Engineer: What stands out at this site on the GIY-YIG domain-containing protein from Paenibacillus?

Analyst: A tyrosine on the target's first helix, which the starting minibinder meets with both greasy and acidic side chains. Every structure and binding outcome here is computed, not measured.

Engineer: Here is the target: MKNTEQRKALVEQYQDRKREMGVYRIVHVTTNRSFIGSSINLDAAWNLQRFGLNMGNHPCVRLQAAWKLDGEAAFRYETVELLKTGDDVKYDYKDHQLLPEHERRSITKQYKKDLAKLEETCIELERQAGAELFND

And the starting 82-residue binder: DKIKKLEEKFEKMLEQYEEIEKPKEVDEEALMELLDMLDGFDDMLKDYFEDSGSEMTKGEKEMAEFLREKVKELKFLLLKGN

The two are predicted to dock like this:
Amino acid sequence: MKNTEQRKALVEQYQDRKREMGVYRIVHVTTNRSFIGSSINLDAAWNLQRFGLNMGNHPCVRLQAAWKLDGEAAFRYETVELLKTGDDVKYDYKDHQLLPEHERRSITKQYKKDLAKLEETCIELERQAGAELFND
Amino acid sequence: DKIKKLEEKFEKMLEQYEEIEKPKEVDEEALMELLDMLDGFDDMLKDYFEDSGSEMTKGEKEMAEFLREKVKELKFLLLKGN
């Protein structure tokens, strides 16, 4: 009873959070080598990346290998760049919740295309700055 | 195998759900992690169907649809309790 009401309130708060989109990096703290990725929900991205890395099935083979060797404590997560979504967007992904499913998916896929371009730009800038990337 | 990896991810989320249900008080951090994983998993399943649906075997489609239904069930349980 108490757990259920407390849980409902927290889930509602989660659903109402503004969700920023953008590019992040996971940094191996001893070598300063980085993995660059992007997400439609930057606040959630670290939990998702840790989940995949801890299960041993992260798509970046070199990041996965370093994670397995050195463990989670050897890495940090930070935001690189936010995706600009315009002045009128208040809830990012939730701005379109009243639309039909296929329209919501189309909007999400466009954000993912924009994020892929931003990610690629960030990767190139990091390379130009001399960074070593797990992406390579 | 991609579908097997997705199945394993779901099993881990189910384990975390069960750990959230046991205590009298809610572990807020664990709940937020589970919610993040469910949202990401739901998105990942949608991408899988949209990007690879024509290449999926009948068995893979059935398992992916089963997982989508299980994600909906877990989200429902988190909102309603029990």

How do they fit?

Analyst: That tyrosine is Tyr14. The binder's second helix runs past it, beside target Leu10, and sets acidic residues against target Arg105, Lys109 and Lys112. Its first helix covers target Phe51 and Met55. Each mutant is built on the best binder so far, the parent, and compared with it.

Engineer: Tighter or looser binding after K9T+L35Y+K80Y+G81Q?

Analyst: Much looser, by prediction. Binder Thr9 still lies against target Phe51 and Met55, and Tyr80 gains contact with target Thr4 and Lys8. But replacing binder Leu35 with tyrosine gives up its hold on target Tyr14, perhaps because the ring fits poorly there.

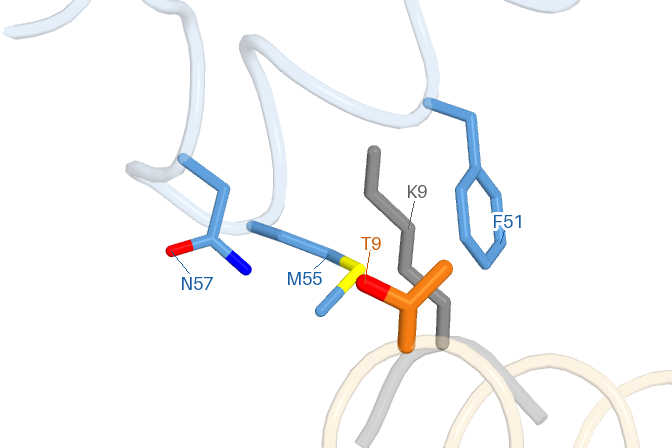
K9T beside target Phe51, Met55 and Asn57, with the old side chain gray, the new orange and target residues blue. Throughout, dashed lines are the polar contacts of just the one model drawn; the text goes by what most predictions agree on, which may be fewer bonds.

Engineer: Is binding impaired by E8A+D36Q?

Analyst: Yes, it's predicted to be. Binder position 8 only grazes target Met55 either way. Binder Asp36 hydrogen-bonds to target Tyr14 and Asn47, whereas the longer, neutral glutamine loses those bonds and rests against target Asp43, Ala44 and Tyr91. That seems the likelier cost.

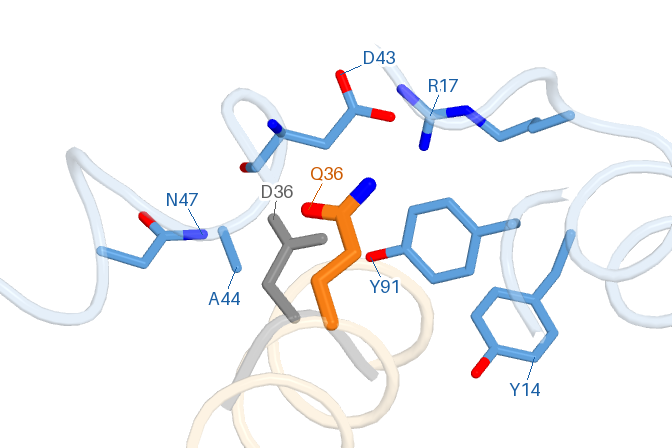
D36Q with target Tyr14, Ala44 and Asn47.

Engineer: How's binding affected by E8D+K9R+E50A+D51A?

Analyst: Very negatively in the prediction, with no reliable placement on the target. In the parent, binder Glu50 pairs with target Arg105 and Lys109, and Asp51 with that same lysine. Alanines cannot make salt bridges, though the first-helix mutations may also matter.

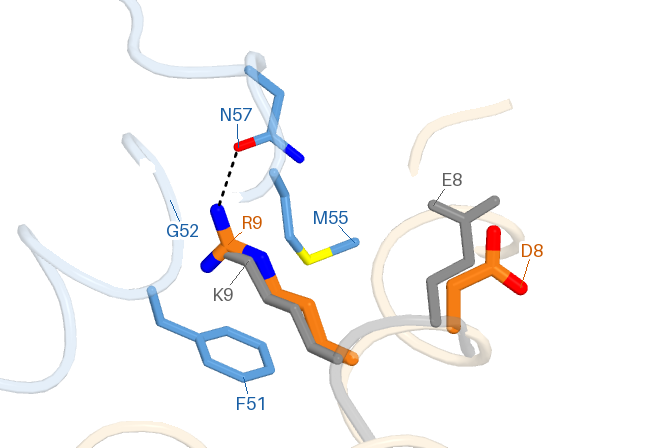
K9R and E8D near target Phe51 and Met55.

Engineer: True or false: relative to the parent, E8D+V26P+G40H+K46Y would favor binding.

Analyst: True, as modelled, and this becomes the parent. Binder His40 rests on target Leu48, which glycine hardly reached. Binder Tyr46 gives up lysine's salt bridge to target Glu101 but stays against target Arg105, now also paired with binder Asp42. Binder Pro26 touches less than valine did, keeping target Asn3 and Gln6, but may stiffen its loop. Asp8 remains peripheral, and no mutation can be credited alone.

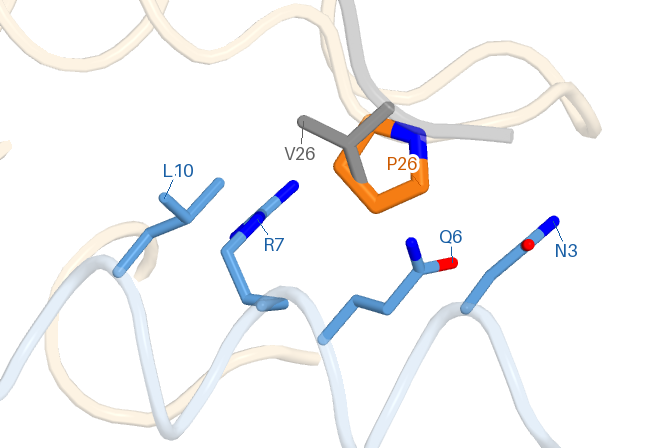
V26P with target Asn3, Gln6, Arg7 and Leu10.

Engineer: Describe how the M32D+R68L mutant binds compared with the parent.

Analyst: Far more weakly, the prediction says, and its position is uncertain. Binder Met32 covers target Leu10, Gln13 and Tyr14, a largely greasy surface that probably suits a short acid badly. R68L also removes a salt bridge to target Glu101.

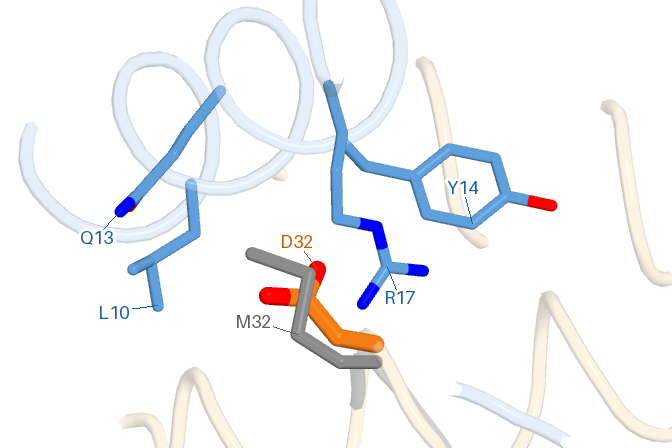
M32D laid onto the parent's pose, by target Leu10, Gln13 and Tyr14.

Engineer: Tighter or looser after I20Y+K75E?

Analyst: Predicted to be much looser. Binder Ile20 and Lys75 only brush target Arg7 and Tyr93, and neither replacement makes a lasting contact. Elsewhere, binder Asp39 and Asp43 lose bonds to target Tyr14 and Lys112. The mutated residues' own contacts don't explain the drop.

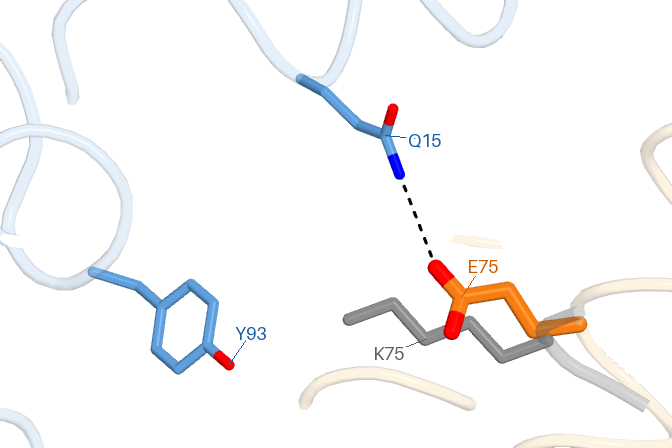
K75E near target Gln15 and Tyr93.

Engineer: Is binding impaired by M32K+L35F+L78P+G81W?

Analyst: Yes, severely, as computed. Binder Lys32 leaves target Leu10 and bridges to target Asp43, but sits near the like charge of target Arg17. Binder Phe35 keeps target Tyr14, Pro78 loses a backbone hydrogen bond to target Arg7, and Trp81 finds no stable partner. Charge at 32 is one plausible cost.

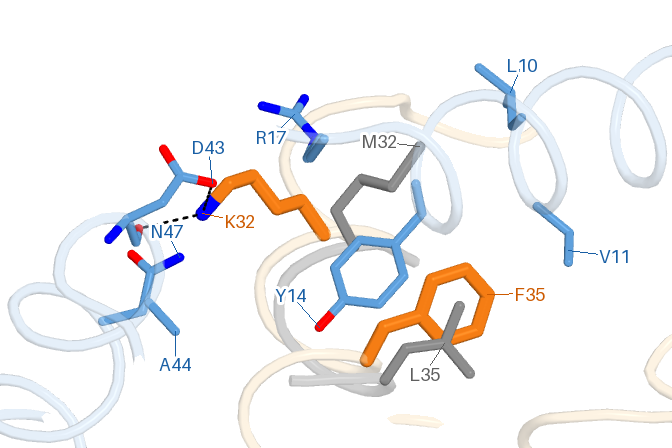
M32K and L35F with target Leu10, Tyr14, Arg17 and Asp43.

Engineer: How's binding affected by P26V+M32F+D36Q+D39E?

Analyst: Very negatively, by prediction, although many contacts survive. Binder Val26 regains target Arg7 and Leu10, Phe32 covers the same residues as methionine, and Glu39 pairs with target Arg19. Binder Gln36 hydrogen-bonds to target Asn47 but lacks aspartate's salt bridge to target Arg17. D36Q appears in an earlier loss too, making it a suspect.

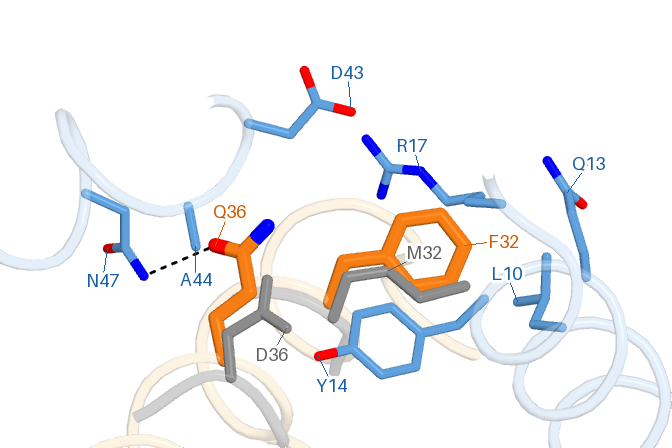
D36Q and M32F with target Tyr14, Arg17 and Asn47.

Engineer: True or false: K24D+M32F+M37L+N82Q would favor binding over the parent.

Analyst: True in the prediction, and all four carry forward. Binder Phe32 spans target Leu10, Gln13 and Tyr14 and now reaches Arg17, while binder Asp36 regains contact with that tyrosine. Binder Leu37 keeps methionine's place on target Leu48 and Phe51. Asp24, losing a backbone bond to target Asn3, and Gln82 only skim the surface. Better hydrophobic fit may be responsible, and M32F alone seems unlikely to explain the previous loss.

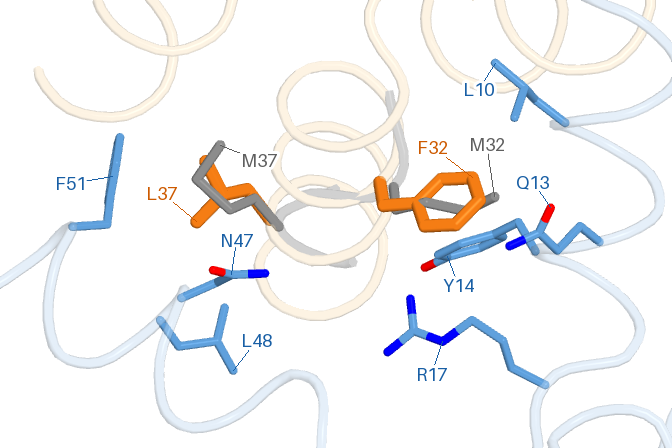
M32F and M37L with target Leu10, Tyr14, Leu48 and Phe51.

Engineer: Describe how the K12E+K22L mutant binds compared with the parent.

Analyst: It's expected to bind far more weakly. Binder Glu12 touches target Phe51 and Met55 as lysine did, and position 22 stays clear of the target. Binder Lys9 slips off target Phe51 and Glu21 loses target Arg7, but the contacts hardly account for so large a fall.

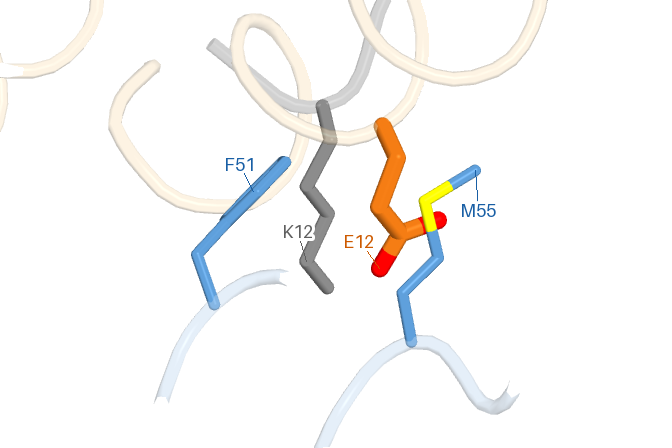
K12E against target Phe51 and Met55.

Engineer: Tighter or looser after K9A+P26H+L31N+L79R?

Analyst: Much looser, as modelled, with no dependable docking. In the parent, binder Pro26 and Leu31 sit on target Arg7 and Leu10, Leu79 on target Val11, and Lys9 on target Phe51 and Met55. Shrinking the lysine and making the others polar probably strips away too much nonpolar contact.

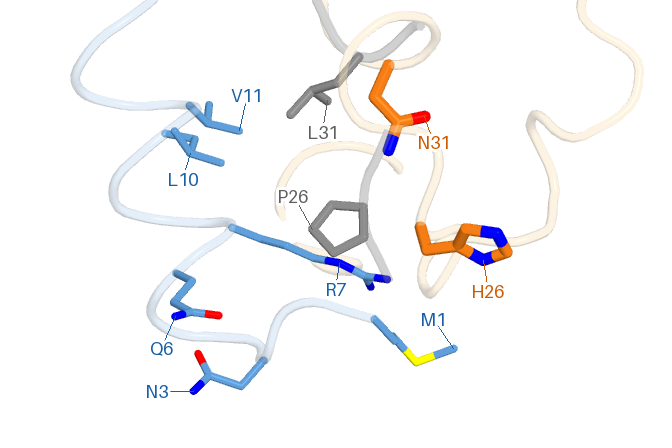
P26H and L31N near target Gln6, Arg7 and Leu10.

Engineer: Is binding impaired by I20Y+G81P?

Analyst: Not at all; it's predicted to be enhanced, giving a new parent. Neither binder position had a lasting contact before. Now Tyr20 lies along target Arg7 and hydrogen-bonds to it, while Pro81 rests on target Arg7 and Lys8. Binder Pro23 and Gln82 add backbone hydrogen bonds to target Arg7 and Thr4. I20Y fared badly alongside K75E, so its value may depend on its company.

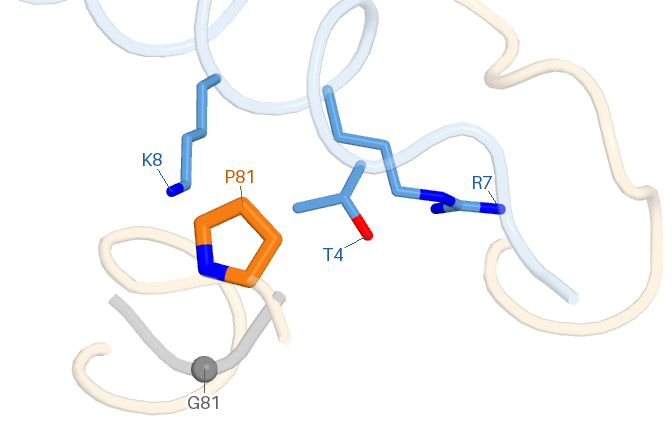
G81P with target Thr4, Arg7 and Lys8.

Engineer: How's binding affected by D8F+L37K+D42P+L79A?

Analyst: Very negatively by prediction, and no clear binding arrangement emerges. Binder Lys37 brings charge to where leucine met target Leu48 and Phe51. Pro42 removes a salt bridge to target Arg105 and may kink the binder's second helix, while Ala79 shortens the side chain facing target Tyr93. Any could contribute.

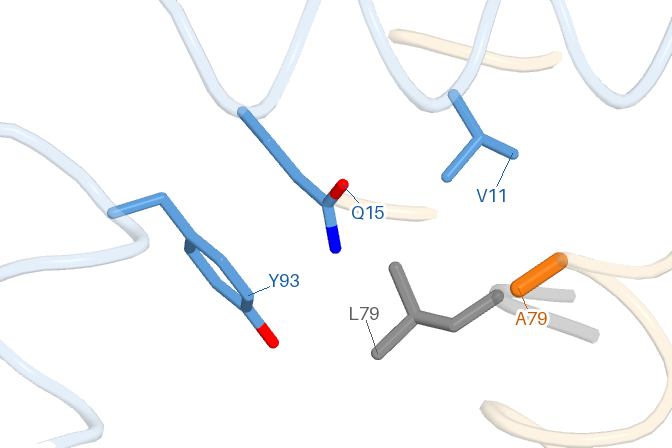
L79A laid onto the parent's pose, near target Val11, Gln15 and Tyr93.

Engineer: True or false: relative to the parent, L35W+D43Q would favor binding.

Analyst: False; it's predicted to disfavor binding strongly. Binder Trp35 meets target Val11 instead of Tyr14, and Gln43 trades a salt bridge to target Arg105 for a hydrogen bond. The binder shifts, and its first loop loses bonds to target Asn3 and Arg7. Tryptophan's bulk may drive that movement.

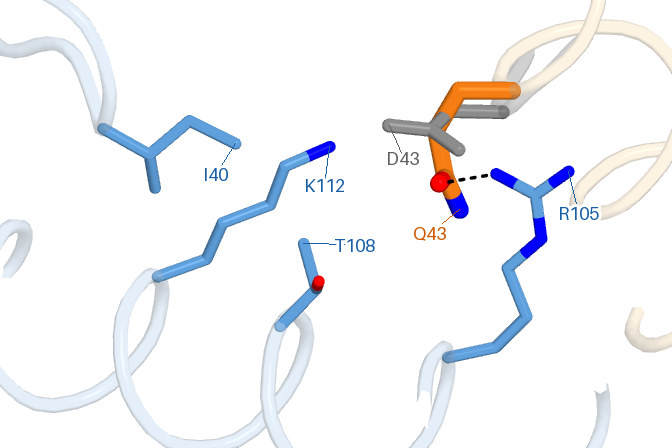
D43Q with target Ile40, Arg105 and Lys112.

Engineer: Describe how the L6F+E21M mutant binds compared with the parent.

Analyst: About as well, by prediction, and the parent stays. Binder position 6 remains off the interface. Binder Met21 gives up glutamate's salt bridge to target Arg7 and backbone bond to target Lys2, touching target Met1 instead. That bridge therefore looks replaceable.

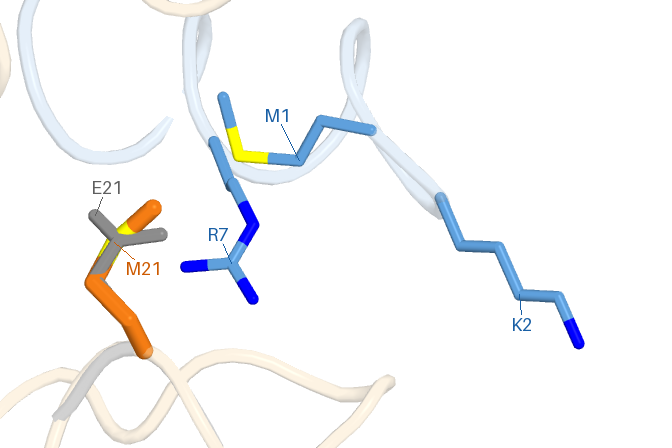
E21M with target Met1, Lys2 and Arg7.

Engineer: Tighter or looser after M13Q+E21W+L37F+D39H?

Analyst: Far looser in the prediction, which cannot place it confidently. Binder Met13 and Leu37 both meet target Phe51 in the parent; one turns polar and the other bulkier. His39 removes the acid paired with target Arg19. Since methionine was tolerated at 21, losing glutamate there is unlikely to be the whole cause.

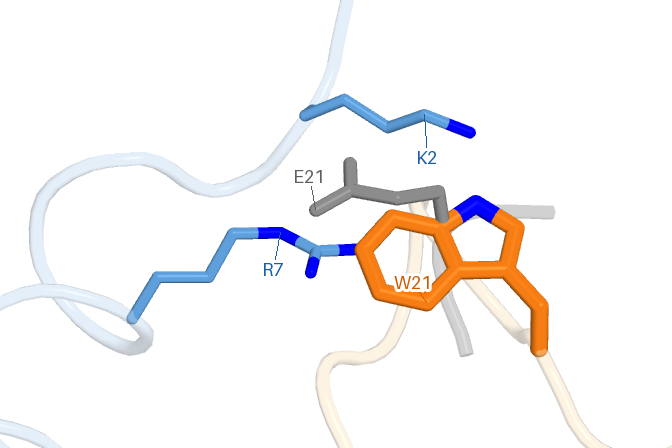
E21W laid onto the parent's pose, near target Lys2 and Arg7.

Engineer: Is binding impaired by E21D+F32L+D36N+D43E?

Analyst: Yes, heavily, as computed, and the docking is unresolved. The mutations look conservative, but binder Leu32 offers target Tyr14 less surface, Asn36 drops the charge beside it, and Asp21 and Glu43 alter the reach toward target Arg7 and Arg105. Exact shape may matter as much as chemical class.

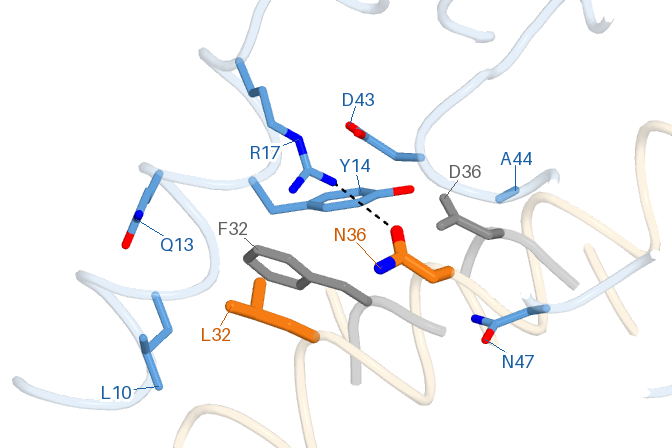
D36N and F32L near target Leu10, Tyr14 and Asn47.

Engineer: How's binding affected by E28I+D43H?

Analyst: Very negatively, the prediction says. Binder Ile28 touches target Leu10 as glutamate did. Binder His43 meets target Ile40 and hydrogen-bonds to target Arg105, but the salt bridge goes, and binder Tyr20 and Pro23 lose contacts with target Arg7. The result suggests again that aspartate suits 43, without isolating it.

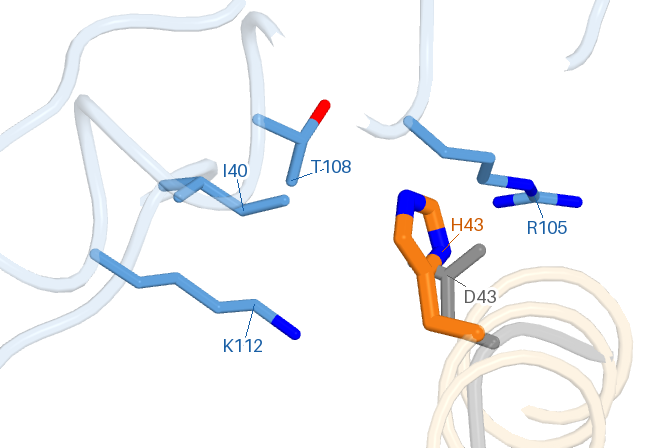
D43H with target Ile40, Arg105 and Lys112.

Engineer: True or false: E21K+P26L+L35Q+L37T would favor binding over the parent.

Analyst: False; binding is expected to suffer greatly, and no trustworthy placement appears. Binder Gln35 and Thr37 put polar groups where leucines met target Tyr14, Leu48 and Phe51. Lys21 could repel target Arg7, and Leu26 may loosen the binder's loop.

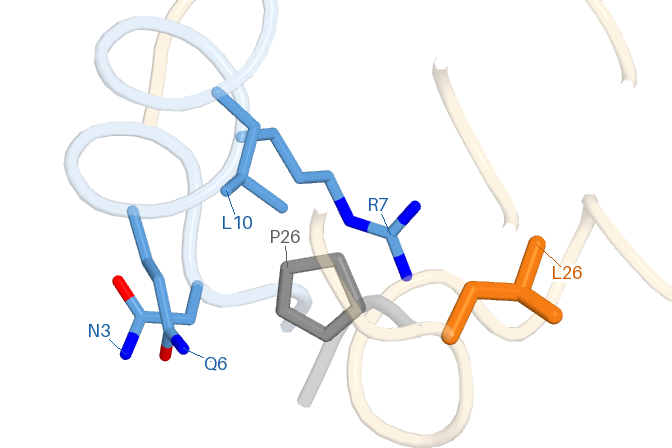
P26L laid onto the parent's pose, near target Gln6, Arg7 and Leu10.

Engineer: Which design is best overall?

Analyst: The current parent, carrying E8D+I20Y+K24D+V26P+M32F+M37L+G40H+K46Y+G81P+N82Q. It is predicted to bind far better than the start, with a confidently modelled interface.

Its sequence is: DKIKKLEDKFEKMLEQYEEYEKPDEPDEEALFELLDLLDHFDDMLYDYFEDSGSEMTKGEKEMAEFLREKVKELKFLLLKPQ

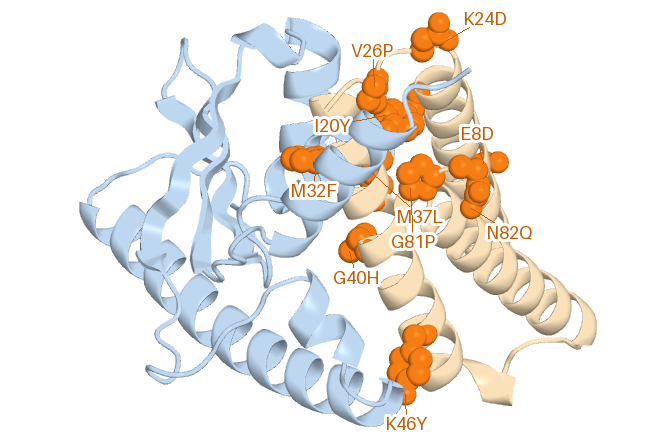
The final complex, target pale blue and binder pale orange, with side chains that differ from the start as orange spheres.

Engineer: So what does this target want from a binder?

Analyst: The predictions favor a close-fitting hydrophobic core flanked by acids. Around target Leu10 and Tyr14, that means binder Leu31, Phe32 and Leu35, with Asp36 hydrogen-bonding to target Tyr14 and Asn47. Target Leu48, Phe51 and Met55 are covered by binder Leu37, His40, Met13 and the long side chains of Lys9 and Lys12. Binder Tyr20, Pro26 and Pro81 enclose target Arg7. Binder Asp39 pairs with target Arg19, Asp42 and Asp43 with target Arg105, and Asp47 with target Lys112.

They disfavor charge at binder positions 32 and 37, aromatic or polar replacements for Leu35, stripping acids from the second helix, and even close substitutes for Asp36 or Asp43. Positions 6 and 21 show some tolerance. Because every mutant combines mutations, each single-position preference remains an inference.